The target is a DUF4031 domain-containing protein from Alphaproteobacteria. Its binding site spans strands bearing aromatic and polar side chains, neighbouring loops, and a hydrophobic helical surface bordered by arginines.

Target sequence: MAVYVDQPLFPFGRMVMCHMWADSLDELHAMADRLGLKRAWFQCPPKASWEHYDVSKGVRAKALAFGAIETDRYGAVYFVAQREGRTEVVERIDRVRQQAAEDALAEQLSQVEASP

Starting minibinder, 69 residues: QSAIDRLLEKYEKNPGLSFEEMKEMFINVRLKEYKEEGIDPELSYYILQFRAESFLNLVLRLEAEEANQ

The two are predicted to dock like this:
Amino acid sequence: MAVYVDQPLFPFGRMVMCHMWADSLDELHAMADRLGLKRAWFQCPPKASWEHYDVSKGVRAKALAFGAIETDRYGAVYFVAQREGRTEVVERIDRVRQQAAEDALAEQLSQVEASP
Amino acid sequence: QSAIDRLLEKYEKNPGLSFEEMKEMFINVRLKEYKEEGIDPELSYYILQFRAESFLNLVLRLEAEEANQ
């Protein structure tokens, strides 16, 4: 059971925001309370397509300090796709993540091999 | 300046746009950037739907907070 944050990749004015979500609403709201977020900021259906808070870079840092887990840019879509049983989307993300991991390893090995 | 700043200006100047219309504008602006990064086009659309939704709901929240003044 965990709370997650993705990367702070969507700008809003001078702020850069990310999503924060959790395996259960109890965990999500408990983290939000620790962070001082207002319950009115909670995003959920029907107004939003899924349950989350939008958090600033600074709030994200505090969430990580409180034990939130970082995810890549696919984290939110992956979570929702799994919950909704959209296996083709899950598998597509798995392949993209696997390729990125292989590319990163190859790049690291290329740097080591180029350095005597 | 940024594509997001330009979208905010369009939203402010076009208050008759539906939520879905504004969401699609956000997605279209950002799809070019994701394509240049080599991100899968279908996954890009899914990611951008979540981000567009969050962006627009933040704008609506700020407007509602100002109206409560």
């Amino acid at each position: 059971m965990a709370v997650y944050v993705d990367q702070p990749l969507f700008p809003f004015g001078r702020m850069v925001m990310c999503h924060m979500w959790a395996d259960s609403l109890d965990e999500l709201h408990a983290m939000a309370d620790r962070l001082g977020l207002k319950r009115a900021w909670f995003q959920c259906p029907p107004k939003a397509s899924w349950e989350h808070y939008d958090v600033s870079k600074g709030v994200r840092a505090k969430a990580l300090a409180f034990g939130a887990i970082e995810t890549d840019r696919y984290g939110a879509v992956y979570f929702v796709a799994q919950r909704e049983g959209r296996t083709e989307v899950v598998e597509r993300i798995d392949r993209v993540r696997q390729q990125a991991a292989e590319d990163a390893l190859a790049e690291q090995l290329s740097q080591v091999e180029a350095s005597p | 300046q940024s594509a997001i700043d330009r979208l905010l200006e369009k939203y402010e100047k076009n208050p008759g746009l539906s939520f879905e219309e504004m969401k699609e504008m956000f997605i279209n602006v950002r799809l070019k950037e994701y394509k240049e990064e080599g991100i899968d086009p279908e996954l890009s659309y899914y990611i951008l739907q979540f981000r567009a939704e969050s962006f627009l709901n933040l704008v609506l929240r700020l407007e509602a907070e100002e109206a409560n003044q």

All structures and binding outcomes here are computed predictions, not measurements.

The binder's third helix supplies most of the starting interface, running from the target's helices around Tyr74 and Val77 to its strand residues Phe10 and Phe12. Each variant is made from the best design so far and compared with it.

With glutamine in place of Arg51, predicted binding is much stronger. The third-helix arginine lay against the target's Leu9 and Phe10. Glutamine keeps the Phe10 contact, and the binder's Arg30 gains a hydrogen bond to the backbone of Leu9. A long, positively charged side chain probably suits this hydrophobic spot poorly. The substitution is carried forward.

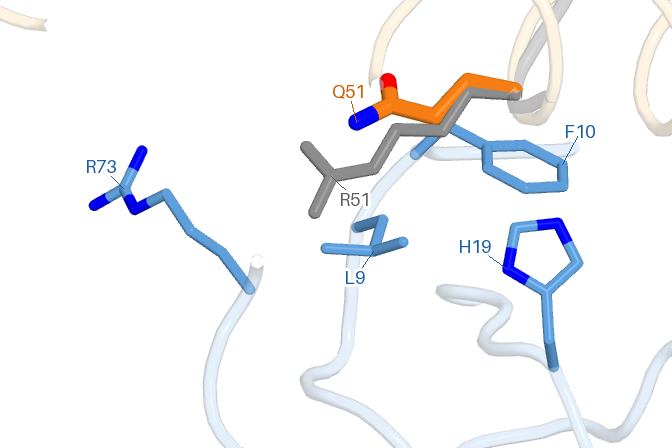
Glutamine (orange) in place of Arg51 (gray), with target Leu9, Phe10, His19 and Arg73 (blue). Each close-up shows one of several predicted models, with close polar atoms joined by dashes; the text goes by what most predictions agree on, which may be fewer bonds.

Tyrosine in place of Phe26, together with glutamate in place of Leu62, is predicted to improve binding. Either ring at position 26, in the second helix, only grazes the target's Phe10, and glutamate rests against the target's Phe12 as leucine did. These contacts do not explain the gain or assign it to either substitution. Both are kept.

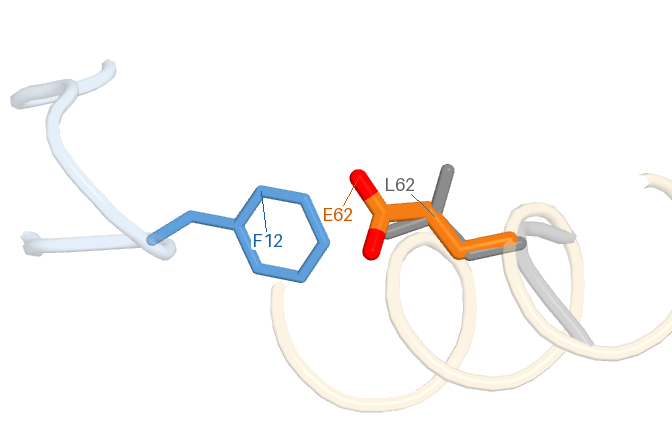
Glutamate in place of Leu62, with target Phe12.

Leucine in place of Ile47 leaves predicted binding about the same. Both isomers reach from the third helix to the target's Arg73 and Tyr74, suggesting that the position of the branch matters little. Isoleucine stays.

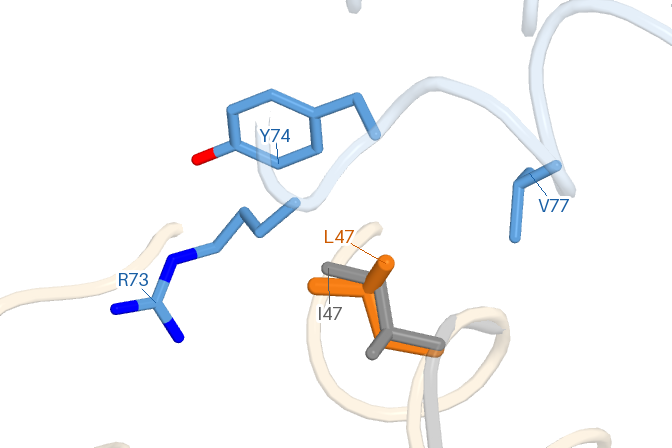
Leucine in place of Ile47, with target Arg73, Tyr74 and Val77.

Glutamine in place of Phe50 hardly alters the modelled interaction. It retains the ring's contacts with target Trp50, Ala76 and Val77 but loses Val80, while the binder's Ile47 now reaches Val77. Although this patch is hydrophobic, it apparently does not require an aromatic partner. The substitution is not kept.

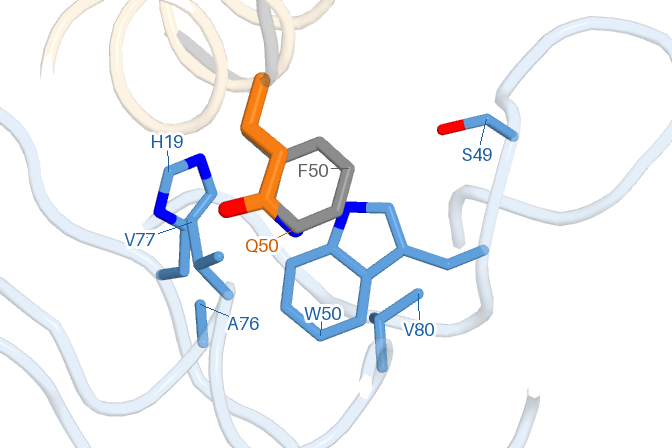
Glutamine in place of Phe50, with target Trp50, Ala76, Val77 and Val80.

The variant with arginine in place of Glu63 is a better predicted binder. Neither residue, late in the third helix, makes lasting contact with the target, so contacts offer no explanation. The charge reversal might act through longer-range electrostatics or on the helix itself. Arg63 joins the best design so far.

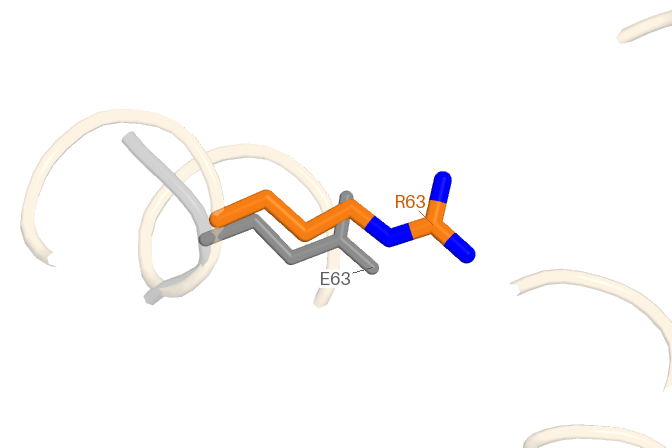
Arginine in place of Glu63, with no target residue near enough to show.

With glutamine in place of Glu37, predicted binding is essentially unchanged. A salt bridge from the second helix to the target's Arg73 gives way to a faint contact, so this charge pair seems to contribute little on balance. Glutamate remains.

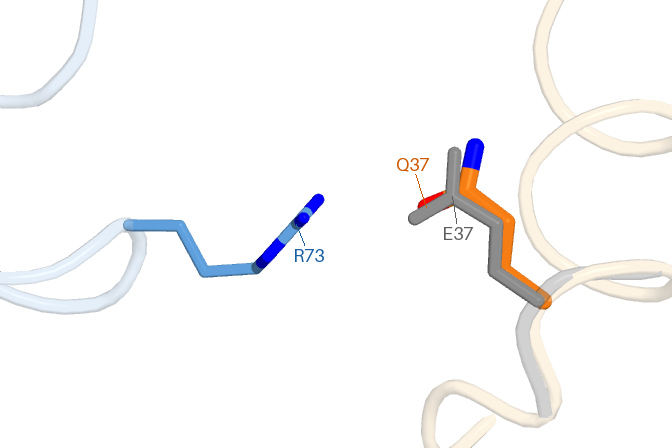
Glutamine in place of Glu37, with target Arg73.

Phenylalanine in place of Tyr11 and arginine in place of Glu12 together make the modelled interaction stronger. Position 11 stays off the interface, and Arg12 only brushes the target's Phe12. Elsewhere in the first helix, however, Ile4 and Leu8 gain contacts with target Pro11 and Phe12, respectively, while the binder's Glu62 leaves Phe12. The pair may help seat the first helix against these nonpolar rings, and both substitutions are carried forward.

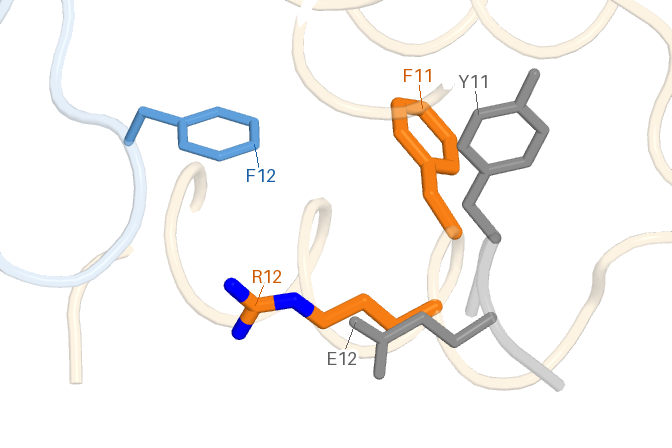
Phenylalanine and arginine in place of Tyr11 and Glu12, with target Phe12 and the old binder overlaid on the new pose.

Proline in place of Ile39 is predicted to impair binding. This loop residue exchanges the target's Arg73 for Val96. The binder also loses Ile4's contact with Pro11, Arg30's hydrogen bond and Asp40's packing against target Arg92, although its Glu65 gains a hydrogen bond to target Trp41. Proline's constrained backbone may reshape the loop and shift the whole binder. Isoleucine is retained.

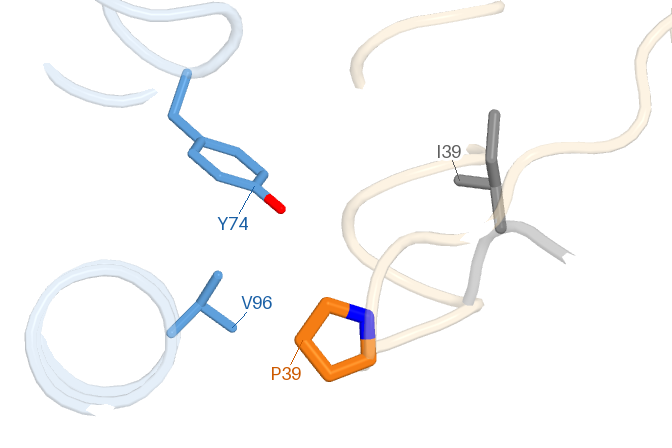
Proline in place of Ile39, with target Tyr74 and Val96 and the old binder overlaid on the new pose.

Combining valine in place of Ile39 with glutamine in place of Phe50 has little effect on predicted binding. The shorter valine only skims target Arg73 and Tyr74, and glutamine again misses Val80. Close contact from position 39 to Arg73 thus looks dispensable, which supports a backbone explanation for the proline result. Neither substitution is adopted.

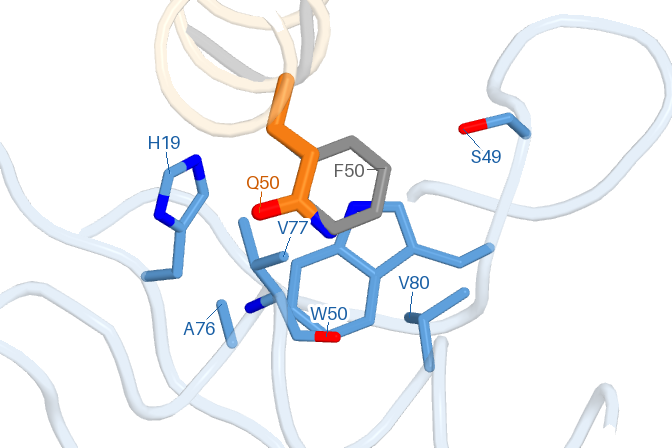
Glutamine in place of Phe50, with target Trp50, Ala76, Val77 and Val80.

A variant with leucine in place of Phe50 and glutamate in place of Gln51 is about as likely to bind, by the model. Both positions keep their partners, though the binder's Tyr46 and Ile47 lose target Val77 and Arg73, respectively, and its Glu65 bonds to Trp41. A negative charge appears tolerable beside the target's Phe10, at least in this pairing. The best design so far stands.

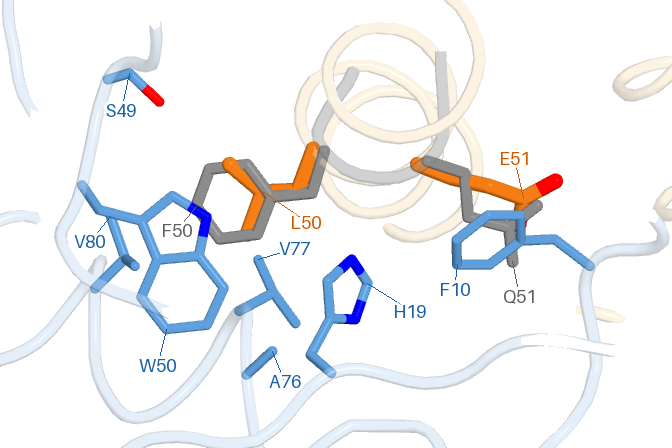
Leucine and glutamate in place of Phe50 and Gln51, with target Phe10, Trp50, Val77 and Val80.

With serine in place of Tyr34 and valine in place of Ile47, the modelled interaction gets weaker. Serine gives up the second-helix tyrosine's light contacts with target Leu9 and Arg73, and valine holds Tyr74 but not Arg73. The binder's Ile39 also leaves Arg73, and its Ile4 leaves Pro11. Shrinking both side chains probably loosens this region, though their effects cannot be separated. Both are set aside.

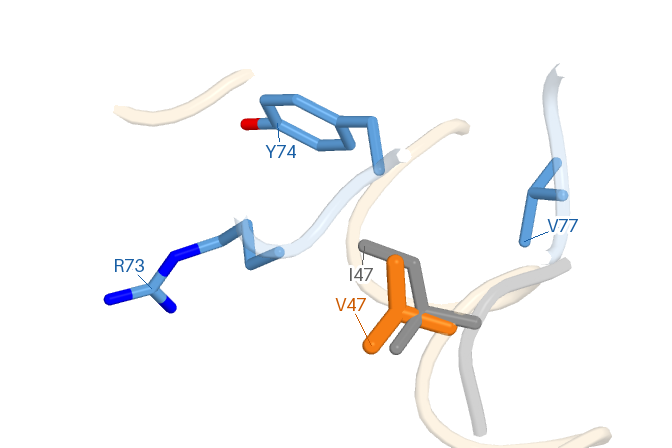
Valine in place of Ile47, with target Arg73, Tyr74 and Val77.

Tryptophan in place of Leu58 gives a far poorer predicted binder. Leucine nestles against the target's Phe12 and Met17, whereas tryptophan meets Phe12 and Gly13. The binder's Leu8 and Val59 both lose Phe12, while its Ser54 gains that contact. The bulky indole seems to disrupt a closely fitted hydrophobic cluster, and leucine stays.

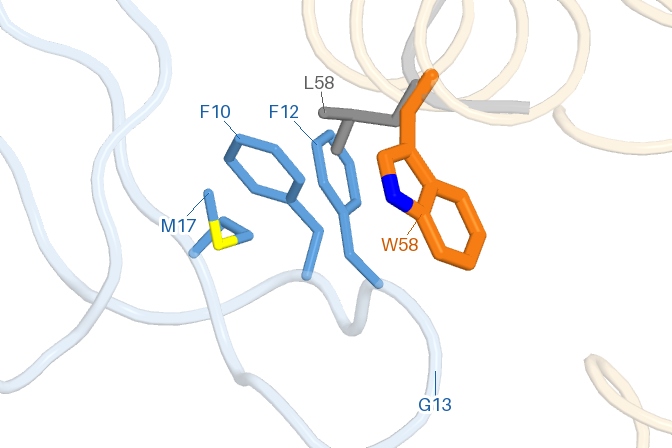
Tryptophan in place of Leu58, with target Phe10, Phe12, Gly13 and Met17.

Leucine in place of Gln51 makes no appreciable difference to predicted binding. It lies against the target's Phe10 just as glutamine does. Since amide, acidic and aliphatic side chains all appear acceptable here, the earlier gain probably came from removing arginine. Glutamine is retained.

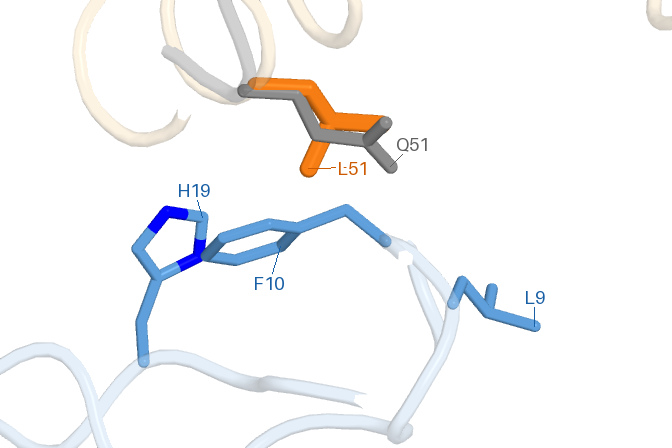
Leucine in place of Gln51, with target Leu9, Phe10 and His19.

Glutamate in place of Tyr34 makes the design less likely to bind, by the model. It forms a salt bridge with target Arg73, and the binder's Glu65 bonds to Trp41, but Ile4 and Arg30 lose their holds on the target's Pro11 and Leu9. The tyrosine may help position the binder in a way that new polar contacts cannot replace. It remains.

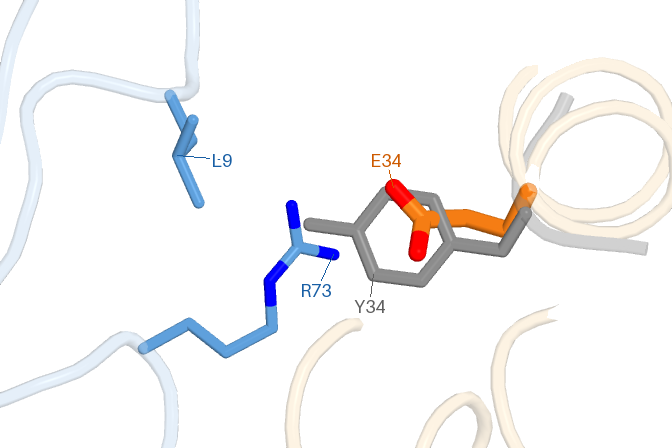
Glutamate in place of Tyr34, with target Leu9 and Arg73.

With arginine in place of Ile4 and glutamine in place of Glu37, predicted binding is weaker. Arginine still touches the target's Pro11. The salt bridge to target Arg73 disappears, and the binder's Tyr34 hydrogen-bonds to that residue instead. Because Gln37 alone was neutral in an earlier design, the likelier cause is the charged arginine against a nonpolar proline ring. Neither substitution is kept.

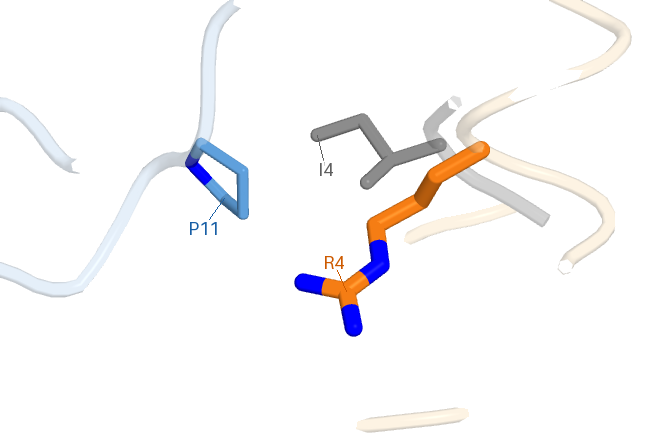
Arginine in place of Ile4, with target Pro11.

Glutamate in place of Asp5, paired with leucine in place of Ile47, leaves the modelled interaction much as it was. Position 5 loses a marginal contact with target Gly13, while leucine again preserves those with Arg73 and Tyr74. These conservative substitutions are not carried forward.

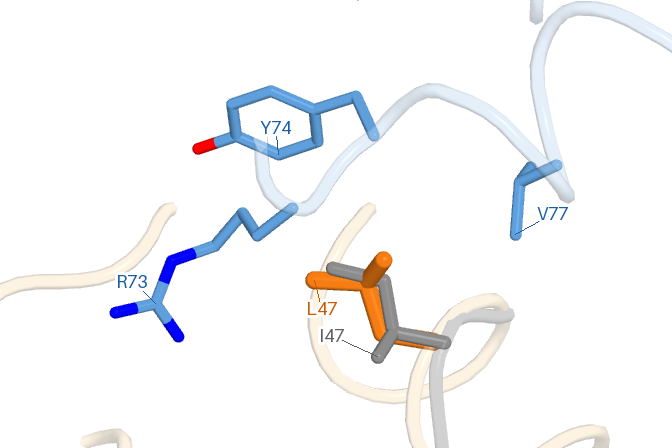
Leucine in place of Ile47, with target Arg73, Tyr74 and Val77.

Leucine in place of Phe50, on its own, yields a comparable predicted binder. It touches target Trp50, Ala76 and Val77 but not Val80, and the binder's Ile47 picks up Val77, perhaps compensating for the smaller side chain. Phenylalanine stays.

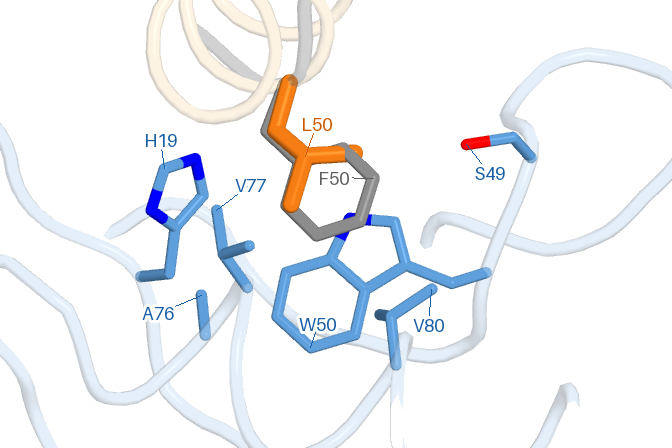
Leucine in place of Phe50, with target Trp50, Ala76, Val77 and Val80.

The best design overall carries Phe11, Arg12, Tyr26, Gln51, Glu62 and Arg63. Its predicted binding is much stronger than that of the starting design, and its interface is modelled with confidence.

Final sequence: QSAIDRLLEKFRKNPGLSFEEMKEMYINVRLKEYKEEGIDPELSYYILQFQAESFLNLVLRERAEEANQ

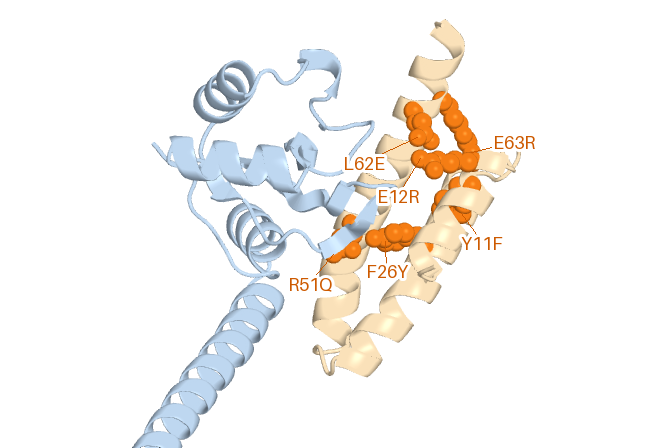
The final complex, with the target pale blue, the binder pale orange and side chains that differ from the start as orange spheres.

The predictions favor a binder whose third helix presents hydrophobic side chains to both ends of the site. Leu43, Tyr46, Ile47 and Phe50 cover the target's helical surface, while Phe55, Leu58 and Val59, joined by Leu8 from the first helix, surround the target's Phe12. Between these patches, binder Glu53 hydrogen-bonds to target Ser49, binder Ser54 to His19, His52 and Asp54, and binder Asn57 to Gln43 and the Lys47 backbone. The binder's Asp40 and Glu42 pair with target Arg92. These polar positions were not varied, so their importance is inferred from structure alone.

The model prefers leucine to tryptophan at binder position 58, tyrosine at 34, and probably a nonpolar residue at 4. Position 47 accepts isoleucine or leucine, and positions 50 and 51 accept both polar and nonpolar side chains. Arg63 and the paired substitutions at 11 and 12 and at 26 and 62 are favored despite little direct contact in the final design. The predictions argue against arginine at 51, proline in the loop at 39, extra bulk at 58, and gaining a salt bridge at the expense of contacts along the target's Leu9 to Phe12 strand.